# Fitting a nanobody to IscU 2

A phenylalanine on a strand, surrounded by smaller side chains and loops, is the landmark of this site on IscU 2, an iron-sulfur cluster assembly scaffold protein from Archaeoglobus fulgidus. The structures and outcomes here are all predictions, with no measured affinities behind them.

The target: MYSDKVFDHFQNPRNVGKIEDADGVGTVGNPVCGDLMTIYIKVKDNRIEDIKFQTFGCAAAIATSSMATEMAKGKTIEEALKITRDAVAEALGGLPKQKMHCSNLAADALRRAIVDYFRKNGKIDKIKELGLEKELEKMEKGEMDDHGEYCEA

The starting nanobody: EVQLVESGGGLVQPGRSLTLSCAASGFTVSDEMMGWYRQAPGKQRELVAAIDGDVTLYADSVKGRFTISRDNAKNSIYLQMNSLRPEDTALYYCARAGTTASDGLIVWGQGTQVTVSS

A model of the two together, with the target as the first chain:
Amino acid sequence: MYSDKVFDHFQNPRNVGKIEDADGVGTVGNPVCGDLMTIYIKVKDNRIEDIKFQTFGCAAAIATSSMATEMAKGKTIEEALKITRDAVAEALGGLPKQKMHCSNLAADALRRAIVDYFRKNGKIDKIKELGLEKELEKMEKGEMDDHGEYCEA
Amino acid sequence: EVQLVESGGGLVQPGRSLTLSCAASGFTVSDEMMGWYRQAPGKQRELVAAIDGDVTLYADSVKGRFTISRDNAKNSIYLQMNSLRPEDTALYYCARAGTTASDGLIVWGQGTQVTVSS
Repeated sequence: MYSDKVFDHFQNPRNVGKIEDADGVGTVGNPVCGDLMTIYIKVKDNRIEDIKFQTFGCAAAIATSSMATEMAKGKTIEEALKITRDAVAEALGGLPKQKMHCSNLAADALRRAIVDYFRKNGKIDKIKELGLEKELEKMEKGEMDDHGEYCEA
Repeated sequence: EVQLVESGGGLVQPGRSLTLSCAASGFTVSDEMMGWYRQAPGKQRELVAAIDGDVTLYADSVKGRFTISRDNAKNSIYLQMNSLRPEDTALYYCARAGTTASDGLIVWGQGTQVTVSS
């Protein structure tokens, strides 16, 4: 059963939308659950100045995206990279275990948006410094970020 | 007003090809995350393919056989389905992700049936 916070963020989602001139864009998905998520960021002075998301997904996908984008707004890049699936779920008051793995993708999408930002600005040294080379490799191959996580049938 | 109209479904033999079309009105498809979902009888609706800007994503079960594409002049997306298998039998839906609207909901088409049978 979903918490009151999950229902609030599903029914009144924050930061829904697209940023036309985004500094970074990250897309992840779980094809087993049919969840797909894109996060758009604008960065100014090493901070997430604006952030939006679009998703195909259930209530959990919408709620986690809403919460994760709220947690990231105004943060430095380094602070935003510390936002994990577990942190998002905890902020929402918990999620069912199967939703943790398939619908709780916003932290991963944010990480990809940040990698995209560094890549577009020629900051490969920052990608290496922050340990994000494997994520960049997945993004260049066009892979969904669902390696070893899955929804239980 | 926003509408999605699918077409191109039908009955085909295994190993054949089929192209689905989705004509959009009320918005510009190149500005949005667009996708194809499918739902087989007794199963949950599942993502087949999505396109957002220059990025395309595919379900593992269709990767290498299906191709999503966009035609901005016709404000349409397509799903080219090659090497069709009986397990591809489903009702196929065109979808647009939620945008800035207060409801944040996915827009669905009515669906077009694809049946792959001998």

That phenylalanine is target F56. Mutations always belong to the binder, whose binding loops are CDR1, CDR2 and CDR3. Each candidate is built on the running best and compared with it.

## CDR1 and its partner loops

The starting nanobody has no reliable placement on the target, and so no contacts to read. What does D31→T/T56→N do? The predicted effect is negative, and the placement stays uncertain.

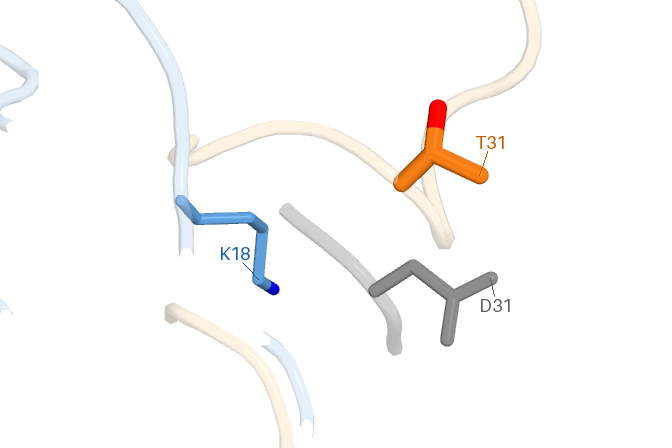
D31→T near target K18, with the old side chain gray, the new one orange and the target blue. The close-ups each come from a single predicted structure, whose polar contacts are dashed; the discussion ignores those that don't recur across predictions.

What about D31→E/E32→H/T100→L/G104→L, which puts two leucines in CDR3? The predicted effect is neutral, and no clear binding mode emerges.

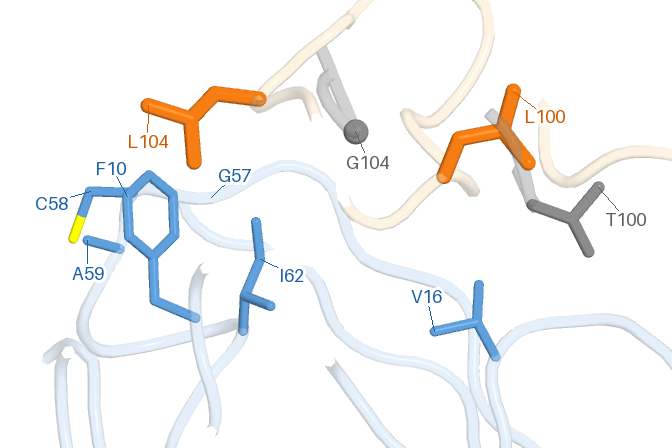
G104→L/T100→L with target F10, V16 and I62.

How does D31→E/A97→Y/T99→Y fare, with two tyrosines in CDR3? Its predicted effect is negative, with no dependable contacts to explain why.

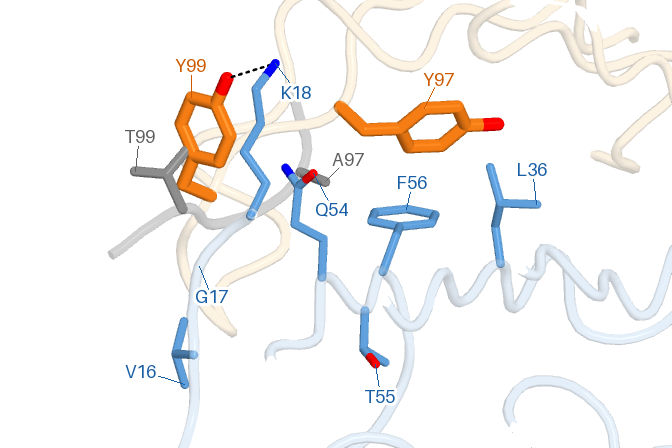
T99→Y/A97→Y with target V16, K18, Q54 and F56.

And the small side chains of D31→T/D52→T/G98→A? The predicted effect is strongly positive, and this becomes the running best. The nanobody now has a defined position, with its T31 hydrogen-bonding to target K18, including through backbone. Binder T52 grazes target L36 and T38, while A98 grazes target V16 and Q54. Shedding two carboxylates may ease the approach to a partly nonpolar surface, but no single mutation can take the credit.

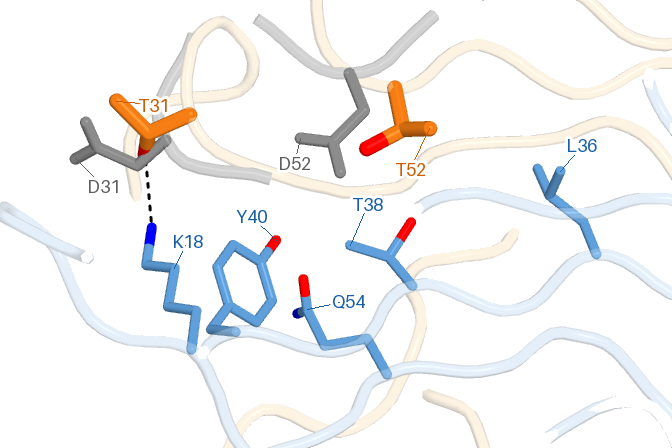
D52→T/D31→T with target K18, L36 and T38.

## Around the target's K18 loop

Binder T99 lightly touches target V16, G17, K18 and Q54, while binder D103 has no lasting partner. What follows from T99→G/D103→E? The predicted effect is strongly negative, and the placement becomes uncertain. Glycine may make CDR3 too flexible, though its role is not isolated.

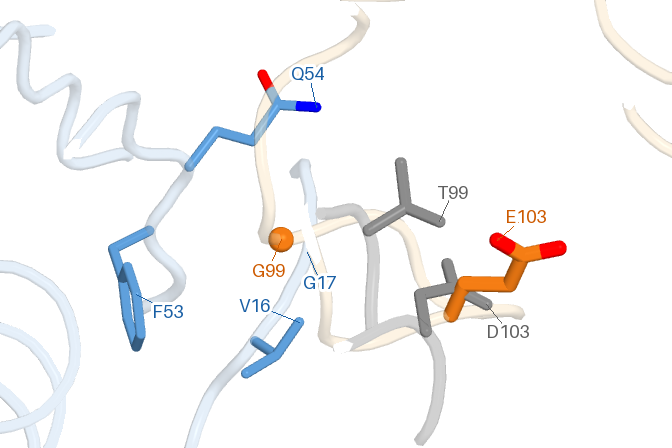
T99→G/D103→E with target V16, G17 and Q54.

What if T31→N/T99→E changes that same T99 along with the threonine bonded to target K18? The predicted effect is neutral. Binder N31 only skims target K18, E20 and Y40, and E99 skims target V16, G17 and Q54. New CDR2 packing, including on target T27, may offset the lost bonds and lost packing on target G29 and I62.

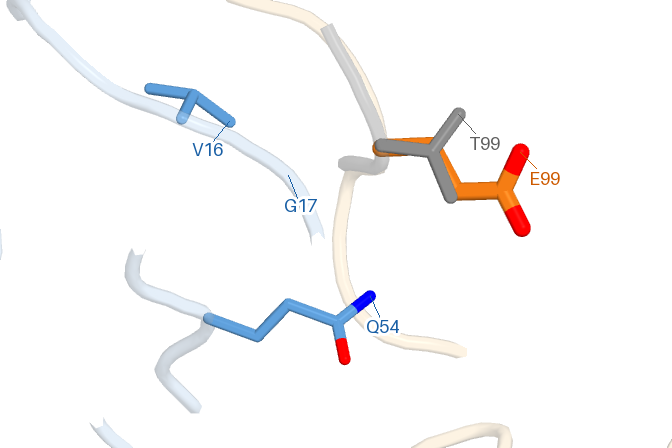
T99→E with target V16, G17 and Q54.

Binder T31 bonds to target K18, M34 brushes target F56, and L57 rests on target G29, P31 and G34. How does T31→Y/M34→R/L57→F fare? The predicted effect is slightly negative. Binder Y31 keeps the backbone bond, R34 still brushes target F56, and F57 covers more surface. However, binder E32 loses its salt bridge to target K18 and binder L105 leaves target I62, which may outweigh the gains.

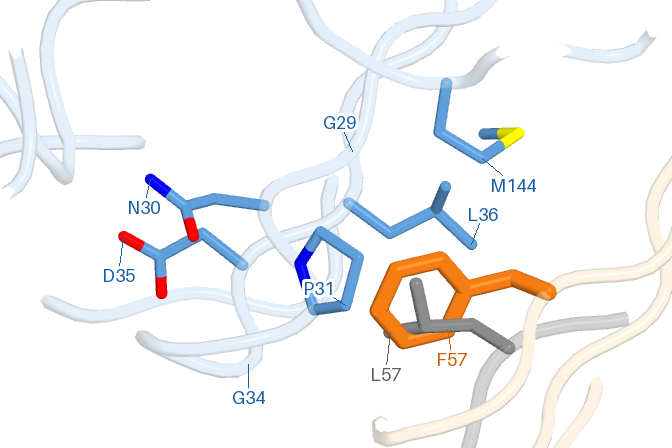
L57→F with target G29, N30, P31, L36 and M144.

## CDR2, CDR3 and the target's strands

Binder V55 lies against target T27 and M144, and I106 against target F56. Binder A101 grazes target P13 and V16, while D54 has no steady partner. What does D54→S/V55→F/A101→V/I106→V do? The predicted effect is neutral. Binder F55 adds target L36, V101 settles on target V16, V106 keeps target F56, and S54 stays free. Extra packing need not improve a design.

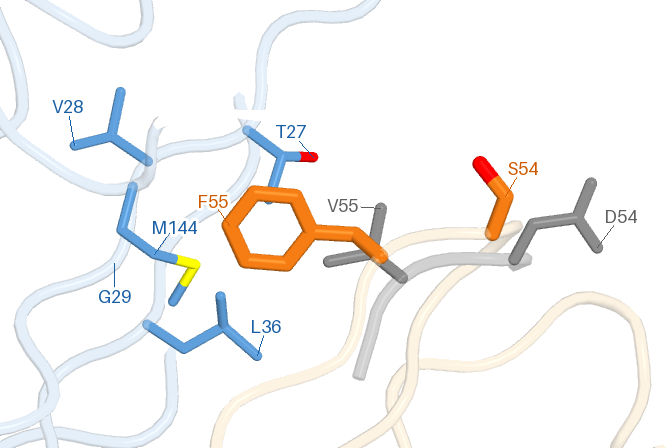
V55→F/D54→S with target T27, L36 and M144.

Does V55→F/I106→V alone, starting from those same contacts, behave differently? Again the predicted effect is neutral. Binder F55 adds target V28 and L36, and V106 stays on target F56. Both positions seem to accept either hydrophobic side chain.

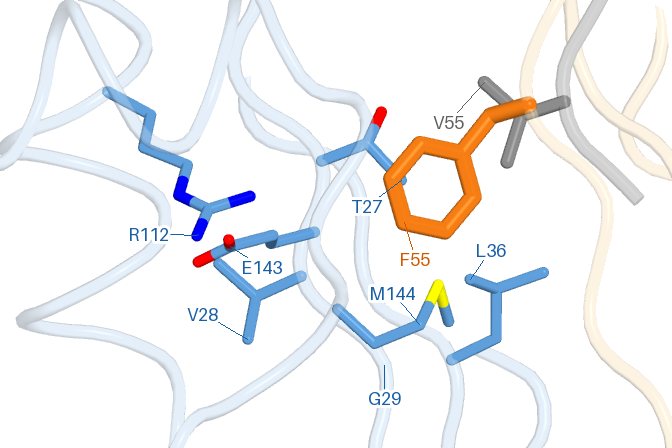
V55→F with target T27, V28, L36 and M144.

What of T31→D/A98→S/A101→K, which replaces a partner of target K18 and two alanines that skim target V16? Here the predicted effect is negative. Binder D31 retains only the backbone bond, S98 makes a backbone hydrogen bond to target Q54, and K101 leans on target V16. The cost may lie elsewhere, as binder L57 leaves target G29 and binder A97 leaves target F56.

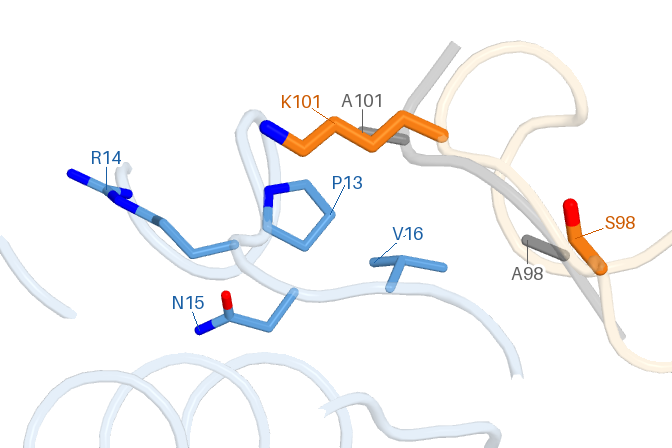
A98→S/A101→K with target P13, R14, N15 and V16.

Binder G53 and D54 lack steady contacts, whereas V55 meets target T27 and M144, and I106 meets target F56. How does G53→Q/D54→S/V55→F/I106→V compare? A slightly positive predicted effect makes it the running best. Binder Q53 and S54 remain free, F55 adds target G142, and V106 keeps its partner. Binder T99 now packs against target K18 and forms a backbone-to-backbone hydrogen bond with it. That may explain the gain, although binder E32 also nears the like-charged target E20.

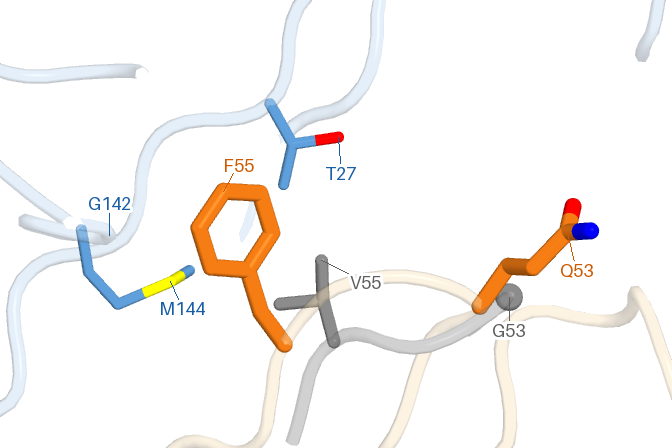
V55→F/G53→Q with target T27, G142 and M144.

## Target F56 and the surrounding rim

Binder A50 rests on target F56, which binder G35 grazes, while T52 and A101 brush target L36 and V16 respectively. What happens with G35→V/A50→Y/T52→Y/A101→F? The predicted effect is strongly negative, leaving no reliable binding mode. All four residues grow, so crowding is a plausible cause.

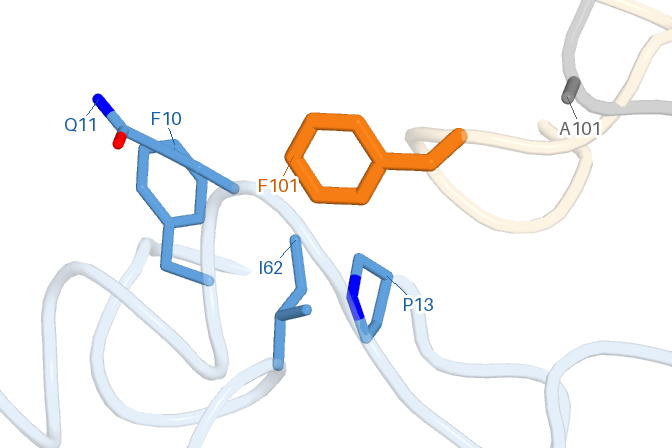
A101→F with target F10, Q11, P13 and I62.

Binder F55 covers target T27, G142 and M144, and V106 meets target F56. Binder T56 skims target M144, and G104 skims target V16. Where does F55→A/T56→Y/G104→W/V106→N lead? Its predicted effect is negative. Binder A55 and W104 have no steady partners, Y56 grazes target G142, and N106 stays on target F56. The nanobody shifts, gaining hydrogen bonds to target P31 and G34, but its M33 leaves target F56. Lost hydrophobic packing may be responsible.

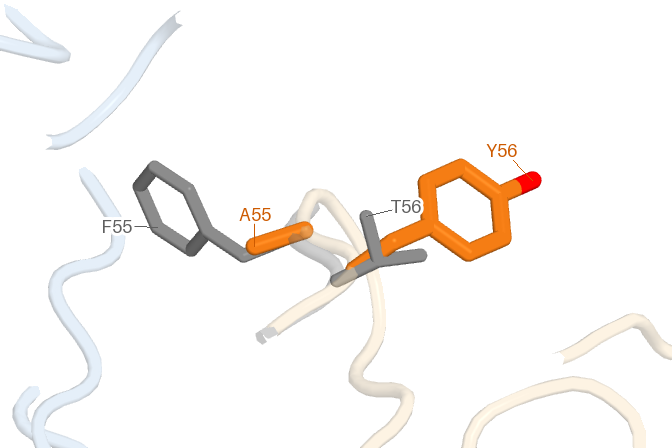
F55→A/T56→Y, with no target residue near enough to draw.

What about T56→N/A101→V, at positions that only brush target M144 and V16 respectively? The predicted effect is positive, and both mutations join the running best. Their own contacts remain just as light and do not explain the gain. A subtle resettling might: binder T52 now packs against target T27 and L36, and F55 trades target G142 for target V28, although binder T31 loses its backbone bond.

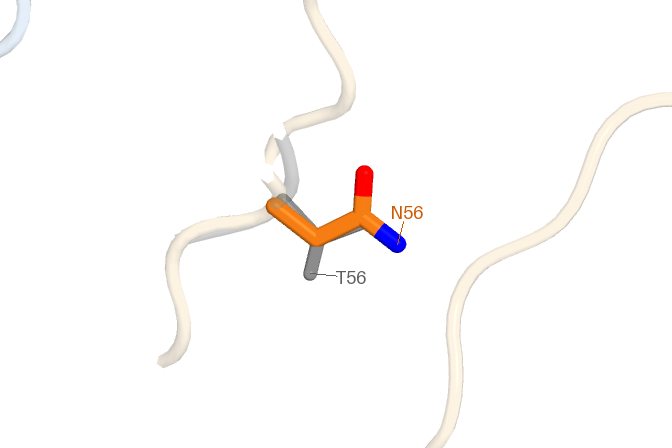
T56→N, with no target residue within drawing distance.

Binder M33 nestles among target L36, Q54, T55 and F56, and T52 lies on target T27 and L36. Binder S54 grazes target T27, and A98 has a backbone hydrogen bond to target Q54. What does M33→Q/T52→Y/S54→N/A98→L do? The predicted effect is strongly negative, and the nanobody can no longer be placed with confidence. Polarity at binder position 33 or bulk at 52 and 98 could spoil the fit.

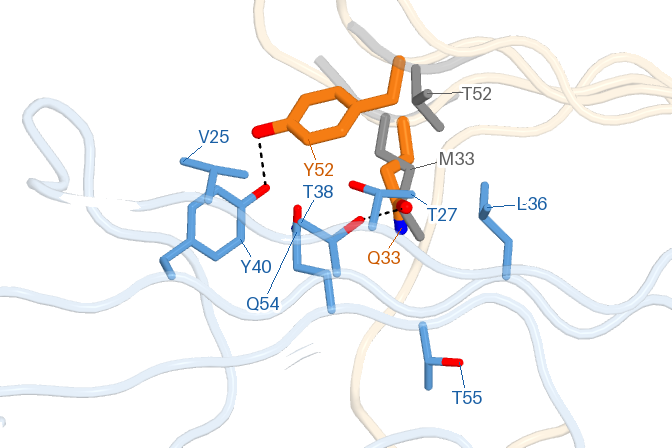
M33→Q/T52→Y with target T27, L36, Q54 and T55.

Binder F55 spans target T27, V28, L36 and M144, while A98, T99 and V106 engage target Q54, K18 and F56 respectively. How does F55→V/A98→S/T99→G/V106→I fare? The predicted effect is strongly negative, with no trustworthy placement. Binder V55 and I106 were tolerated earlier, and S98 was compatible with a defined interface. Suspicion therefore falls on T99→G, which again accompanies a loss of placement but is never tested alone.

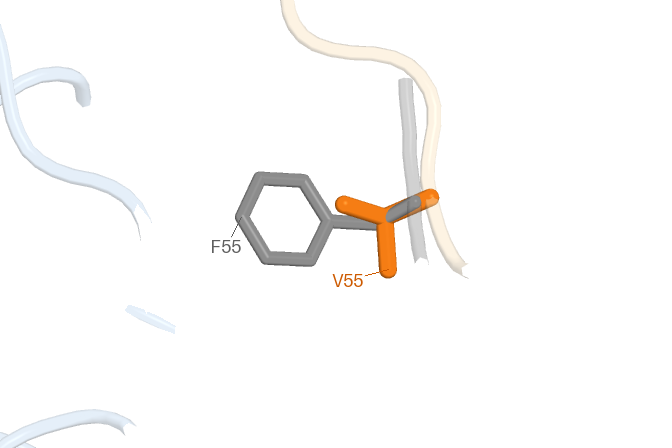
F55→V, with no target residue close enough to show.

Binder M33 and A50 both press on target F56, and L57 lies over target G29, P31 and M144. What comes of M33→K/A50→M/L57→E? The predicted effect is strongly negative, and no clear binding mode remains. Burying two charges on nonpolar patches is probably costly, and the methionine may add crowding.

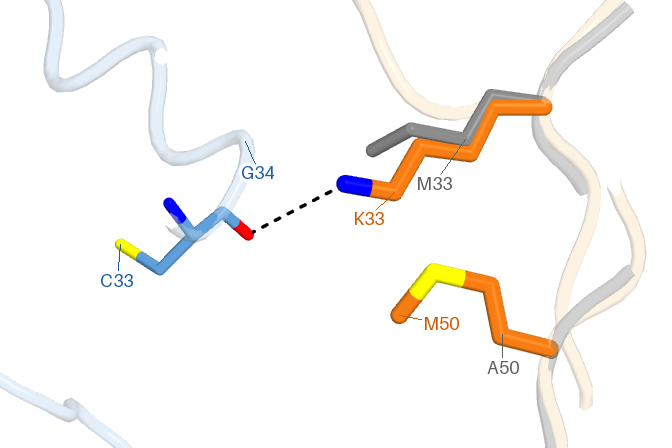
M33→K/A50→M with target C33 and G34.

## The whole interface

The best design overall carries D31→T/D52→T/G53→Q/D54→S/V55→F/T56→N/G98→A/A101→V/I106→V. Relative to the start, the predicted effect is strongly positive, and the interface is modelled with confidence.

Its sequence: EVQLVESGGGLVQPGRSLTLSCAASGFTVSTEMMGWYRQAPGKQRELVAAITQSFNLYADSVKGRFTISRDNAKNSIYLQMNSLRPEDTALYYCARAATTVSDGLVVWGQGTQVTVSS

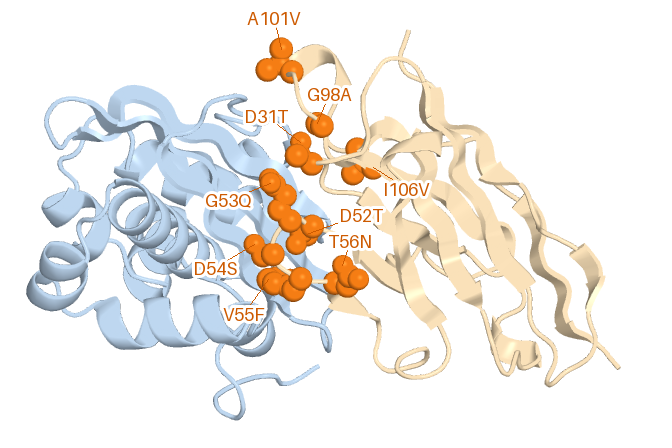
The final complex, with the target pale blue, the binder pale orange and side chains that differ from the start as orange spheres.

The predictions favor a hydrophobic cradle for target F56, formed by binder M33, Y37, L47, A50, A95, A97 and V106. Beside it, they favor a compact T52 on target T27 and L36, and nonpolar side chains at binder 55 and 57 reaching target M144. Binder L105 covers target V16 and I62.

At the polar edge, the favored design holds target K18 through hydrogen bonds from binder T31 and the T99 backbone, plus a salt bridge from binder E32. The small binder A98 adds a backbone bond to target Q54.

Because the mutations come in groups, the warnings are inferences. The predictions favor avoiding glycine at binder position 99, bulky side chains at 50 and 52, and polar or charged replacements for the binder's M33 and L57.